# Nanobody edits at the surface of an aspartate dehydrogenase

The target is aspartate dehydrogenase from Cuneatibacter caecimuris, possibly a single domain of it.

Target sequence: MFGRRRKDQLKYDPAIQTPVLMISICTGEKTLGFRNKQTGETEQVACIRKDEELKELCRKFGIREEAIKKEW

Starting nanobody, numbered sequentially along the chain: QVQLVESGGGLVQVGGSLRLSCVVSGSNFLYVTIGWYRQAPGKRREMVADISFLDSTEYAGSVKGRFTISRDNAKKTSYLQMNNVKPEDTGVYYCRLKLKDGYWGQGTQVTVSS

Co-folded model of the target and the binder:
């Protein structure tokens, strides 16, 4: 186990995180986050207004769209 | 901790121009949507403009064609260019990170004089 990771880098690790799309019932606002599978803590990443924004984030982080859990 | 600091407010004549800046620290600026809001005395805070990380913009009808929002990712800064200002543009201008928890700056005063 060598080297030191930067603590402030935003990363998606599918081994320990689930991508979630949090949708507000009241406003319809969508927030993409990365949920830790053990702790349940969600790191908020981005507000999503258009499908193309979600697609670009999926491309950037290597997220399969079908793996995203939708939550209301 | 997330901080937003607005600057560039001041006195501007009707029909004039002013540029506001919002510097963001303590967050992942690259993927957030930045919003600008304003509040006149005795009124509710209202959205003025926002800009997504893909540079997609939205404007309130009252400022469309006169105001332009932009962002500079290298400086972690959003700009609000206010052109052809009107008396009704007077108020405190705030920037916001548009996330579920949302974070606000302290505000910068804009006063439009005739």
């Amino acid at each position: 186990m060598f080297g030191r990771r930067r603590k402030d880098q935003l990363k998606y690790d599918p081994a320990i995180q689930t991508p979630v799309l949090m949708i507000s019932i009241c406003t319809g606002e969508k927030t993409l986050g990365f949920r830790n599978k053990q702790t349940g803590e969600t790191e908020q990443v981005a507000c999503i207004r258009k499908d193309e924004e979600l697609k670009e984030l999926c491309r950037k982080f290597g997220i399969r769209e079908e793996a995203i859990k939708k939550e209301w | 901790q997330v901080q937003l600091v607005e600057s560039g407010g001041g006195l501007v004549q009707v029909g004039g121009s002013l540029r506001l800046s919002c510097v963001v620290s303590g967050s992942n600026f690259l993927y957030v949507t930045i919003g600008w809001y304003r509040q006149a005395p005795g009124k509710r805070r209202e959205m003025v403009a926002d800009i997504s990380f893909l540079d997609s913009t939205e404007y309130a009808g009252s400022v469309k064609g006169r105001f332009t929002i932009s962002r500079d990712n290298a400086k972690k800064t959003s700009y609000l260019q206010m052109n052809n200002v009107k008396p009704e543009d007077t108020g405190v201008y705030y920037c916001r990170l548009k996330l579920k928890d949302g974070y606000w700056g302290q505000g910068t005063q804009v006063t439009v004089s005739s």

All structures and outcomes described here are computed predictions, and no binding has been measured.

## The three loops and their target partners

The first candidate, V32P in the binder's CDR1, leaves the predicted affinity essentially unchanged. Valine only grazes target V45, and proline makes no consistent contact. Binder F53 gains packing against target A46, while contacts with target L10, E52 and Q44 disappear. The starting sequence remains the best design so far.

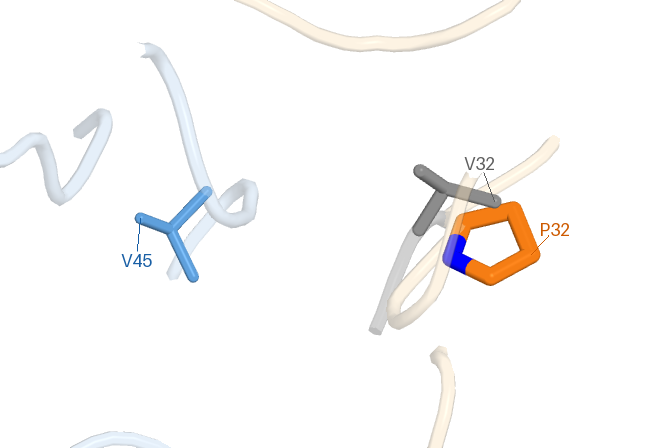
V32P beside target V45, with the old side chain in gray, the new one in orange and target residues in blue. These views use one predicted model apiece and draw its polar contacts as dashes; the description keeps to bonds found in a majority of the models.

In CDR2, E58L is predicted to be tolerated. Leucine still lies against target R49 but cannot form the glutamate's salt bridge, and binder L54 loses contact with target E56. That salt bridge appears dispensable, but with no gain the edit is not kept.

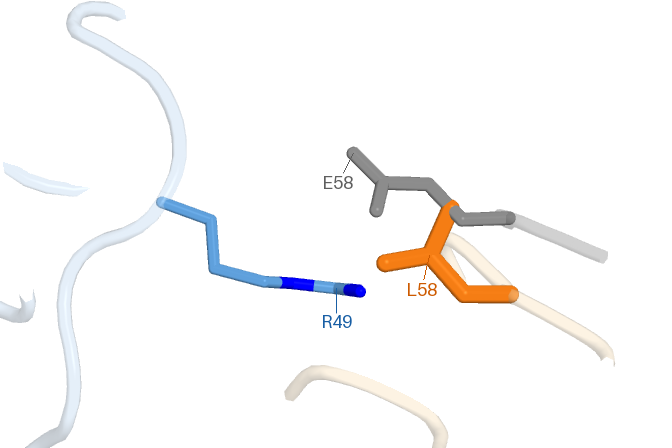
E58L with target R49.

The calculation is indifferent to K100L in CDR3. The backbone hydrogen bond to target Q44 persists, and leucine adds another to target T31 along with packing against M22 and S24. These extra contacts bring no clear benefit, so lysine stays.

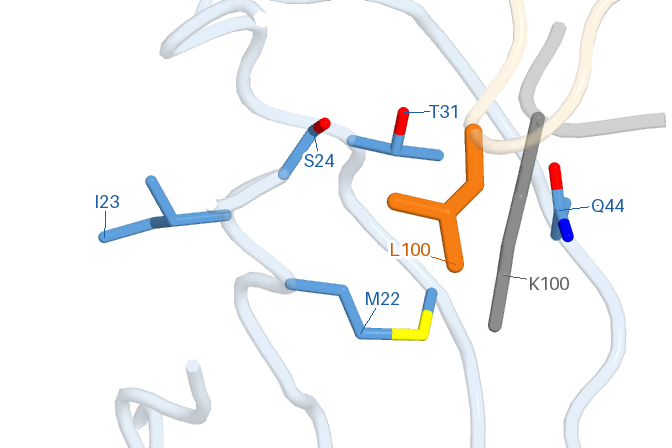
K100L with target M22, I23, S24, T31 and Q44.

With D101H at the next position, the modelled interaction is about as strong as before. Aspartate hydrogen-bonds to target Q44, whereas histidine rests against it and bonds through the backbone. The glutamine seems to accept either partner, and the edit is set aside.

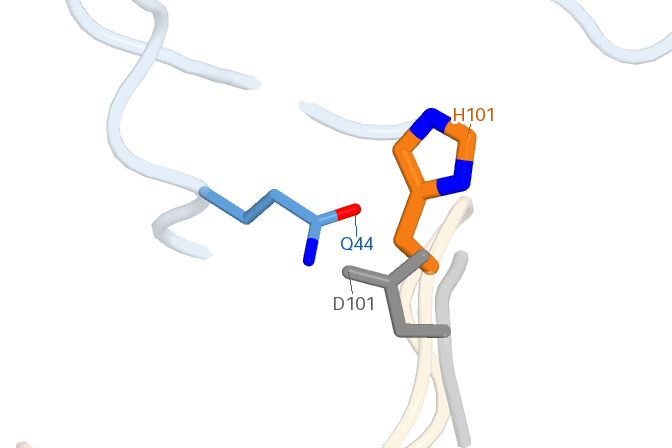
D101H with target Q44.

The CDR1 candidate Y31S+T33S is predicted to be damaging and is discarded. Originally, the ring of binder Y31 covers the hydrophobic L57 and F61 of a target helix, while binder T33 brushes target C47. With both serines, the binder cannot be placed reliably. Losing the aromatic ring is a plausible cause, although the two edits are not separated.

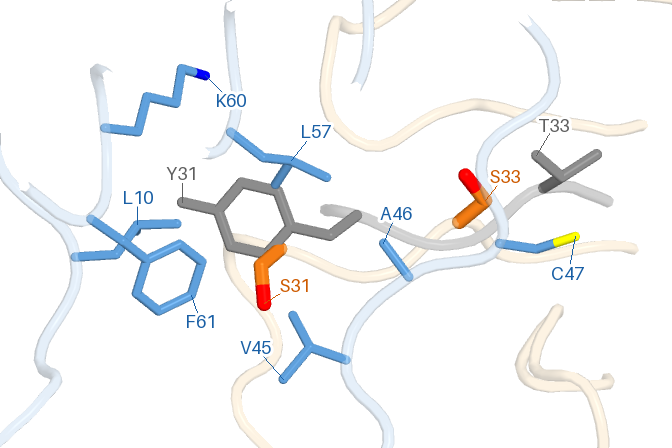
Y31S+T33S with target L10, V45, A46, C47, L57, K60 and F61.

## CDR2 and the surface around target C47, R49 and E53

Predicted affinity is lower for D50S. The binder's aspartate forms a salt bridge with target R49, and with neutral serine the model finds no dependable binding arrangement. This suggests that the charge pair matters more than the one made by binder E58, and aspartate is retained.

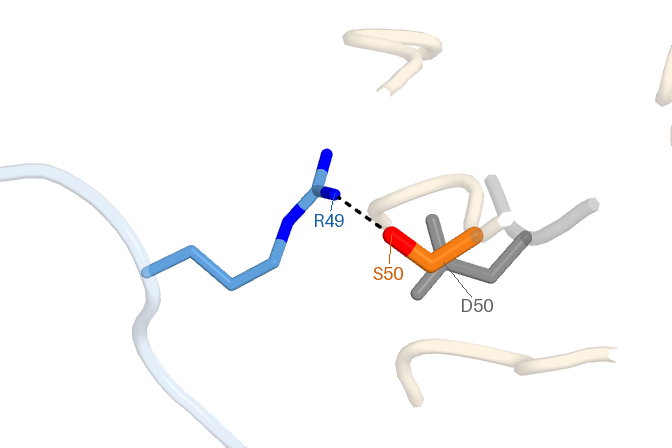
D50S with target R49.

S52G makes little difference to the calculation. The serine's hydrogen bond to target E53 is lost, and glycine only skims target R49 and E53. New hydrogen bonds may compensate: binder S56 trades one to target K50 for one to R49, and binder N28 reaches the backbone of target V45. The starting sequence still stands.

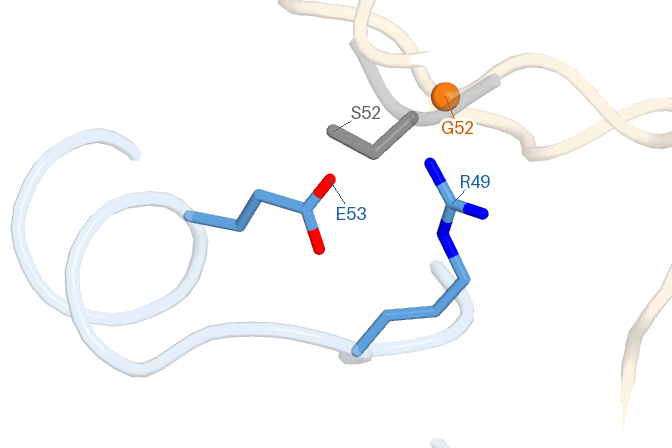
S52G with target R49 and E53.

For T33I+S52T, the modelled interaction gets stronger. Where threonine only brushed target C47, isoleucine packs against E29, C47 and I48. Binder T52 keeps the hydrogen bond to target E53 and, with its added methyl group, now packs against R49 and E53. Binder Y31 also gains contact with target A46 and a backbone-to-backbone hydrogen bond with C47.

Closer packing probably outweighs the loss of contacts made by binder N28, S56 and D101, and the approach of binder D50 to the similarly charged target E29. Neither edit can be credited alone, and both enter the best design so far.

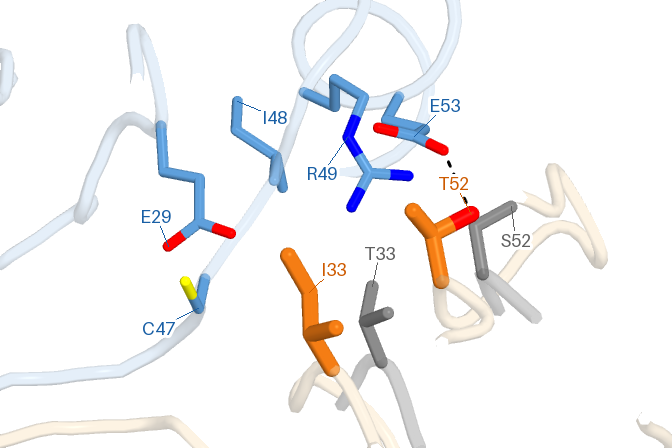
T33I+S52T with target E29, C47, I48, R49 and E53.

## The flanks of CDR1 and CDR2

L30D, in CDR1, is disfavored by the calculation. Neither side chain holds a lasting contact with the target, so the effect is presumably indirect. Binder R96 and K98 gain contacts with target E29 and C47, respectively, while binder T52 and F53 lose packing against target R49 and I48. These shifts offer no clear explanation, and leucine stays.

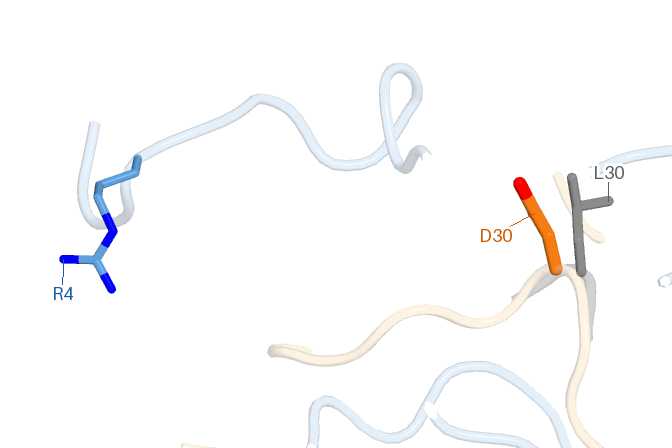
L30D with target R4.

The modelled interaction gets weaker with L54G in CDR2. Leucine lies across target E52, E53 and E56, whereas glycine makes only glancing contact with E53. Glutamates have nonpolar stems beneath their charged tips, and uncovering these probably costs more than binder N28 recovers by returning to target L10. The edit is dropped.

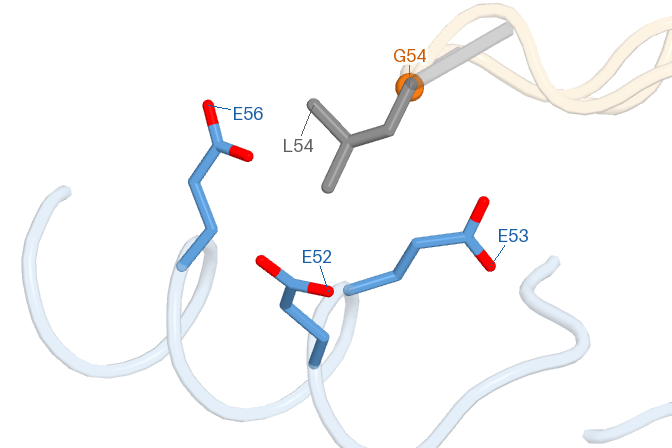
L54G with target E52, E53 and E56.

E58Q is predicted to be advantageous and joins the best design so far. Glutamine keeps the packing against target R49 but gives up the salt bridge. Leucine did the same without benefit in an earlier background, so removing the charge may not be the whole reason. The contacts do not explain the gain.

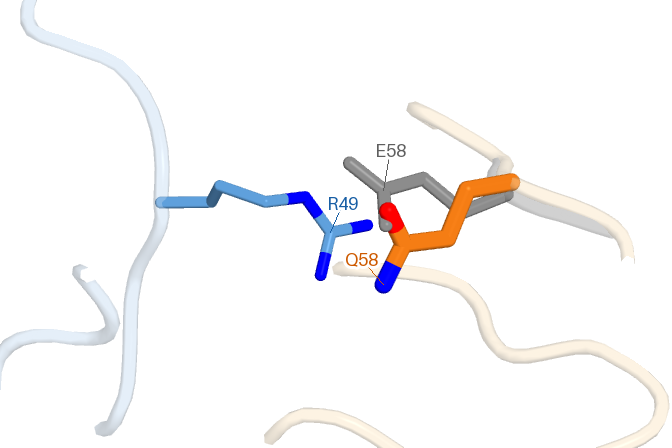
E58Q with target R49.

Predicted affinity is much lower for D50P. Although aspartate sits near the negative charge of target E29, it supplies the salt bridge to target R49, and with proline no reliable complex emerges. Both replacements at this position remove that bridge, and proline may additionally distort the binder's backbone. Aspartate is again retained.

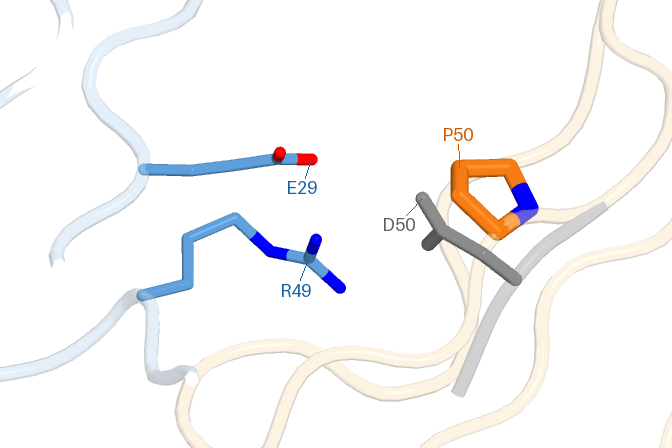
D50P with target E29 and R49, the variant overlaid on the earlier design's pose.

## CDR1 and CDR3 along the target strands

V32P+I33T is strongly disfavored by the calculation and is not adopted. Proline loses the valine's faint contact with target C47. Threonine touches C47 and hydrogen-bonds to its backbone, but lacks the isoleucine's packing against target E29 and I48. Binder Y31 loses its backbone bond to target C47, and binder F53 leaves target I48. New contacts from binder R96, K98 and D101 apparently cannot compensate.

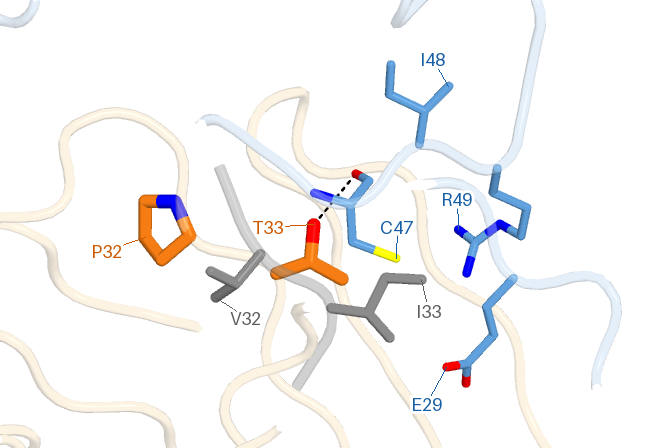
V32P+I33T with target E29, C47, I48 and R49.

With V32P alone, predicted affinity is higher, and this candidate becomes the best design so far. Proline touches target C47 as lightly as valine does, but binder L30 now packs against target V45, and binder Y31 forms a backbone-to-backbone hydrogen bond with it.

Proline may hold CDR1 in a shape that suits this strand, though only in the right context, since it was neutral in the starting design. The comparison also identifies I33T as the damaging edit in the preceding pair.

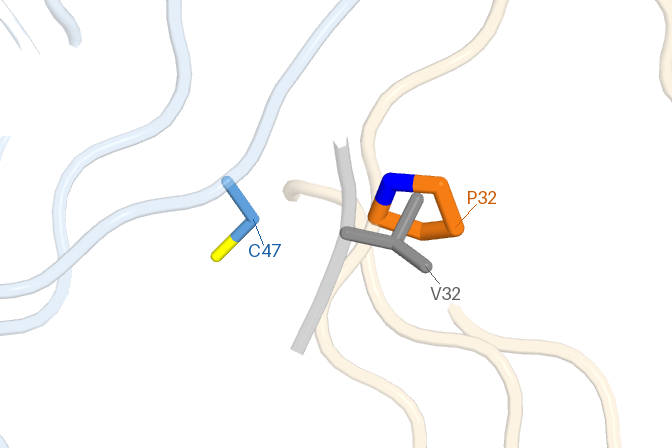
V32P with target C47.

In CDR3, L99R makes the modelled interaction much weaker. Leucine packs against target Q44 and A46, while arginine scarcely reaches Q44. Binder F29 moves onto target Q44, V45 and A46, but binder L30 leaves V45 and binder K100 loses its packing and backbone bond with target T31. A long, charged side chain seems ill suited to this patch, so leucine is kept.

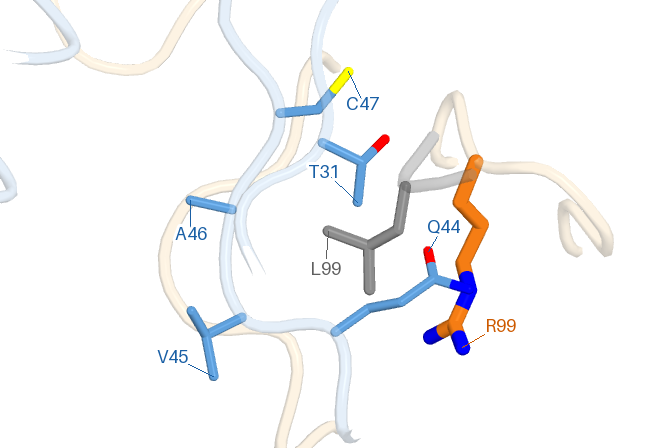
L99R with target T31, Q44, V45, A46 and C47.

L30E is favored by the calculation and is carried forward. Glutamate makes no persistent target contact, and both the leucine's packing and binder Y31's backbone bond with target V45 are lost. Instead, binder N28 bonds to that backbone and packs against target L10, while binder L99 reaches target T31. The benefit may come from this rearrangement. Charge alone is an unlikely explanation, because aspartate was disfavored here in an earlier background.

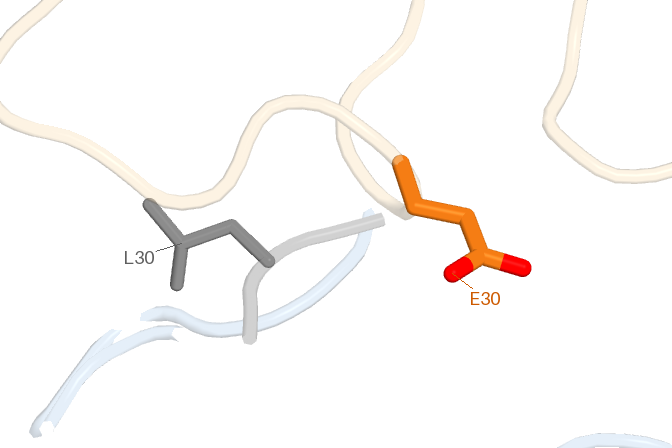
L30E, with the old binder overlaid on the new pose and no target residue near enough to be drawn.

## The assembled interface

The best design overall carries L30E+V32P+T33I+S52T+E58Q. Its predicted affinity is much higher than that of the starting nanobody, and its interface is modelled with confidence.

Final sequence: QVQLVESGGGLVQVGGSLRLSCVVSGSNFEYPIIGWYRQAPGKRREMVADITFLDSTQYAGSVKGRFTISRDNAKKTSYLQMNNVKPEDTGVYYCRLKLKDGYWGQGTQVTVSS

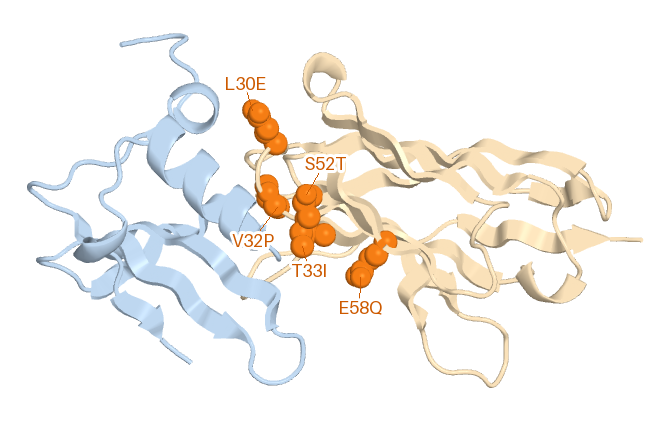
The whole final complex, with the target in pale blue, the binder in pale orange and side chains that differ from the start as orange spheres.

The predictions favor a binder that covers the target's helix and neighboring strands with large, mostly nonpolar side chains. Binder Y31 and F53 supply aromatic rings around target L57, although neither was tested alone. Isoleucine at binder position 33 suits target C47, leucine at 54 covers the stems of target E53 and E56, and leucine at 99 fits against target T31, Q44 and A46.

Among the binder's polar positions, the calculation favors aspartate at 50 opposite target R49, neutral glutamine at 58, and threonine at 52, which was tested only alongside I33. Binder K98 pairs with target E29 in the final model but was never varied. Positions 100 and 101 each tolerate the substitution tried, with backbone bonds to target Q44 present in both cases. P32 and E30 appear to help indirectly and may depend on their background.

The predictions argue against shrinking the binder's side chains at 31 and 33 together, returning 33 to threonine, or placing aspartate at 30, serine or proline at 50, glycine at 54 or arginine at 99.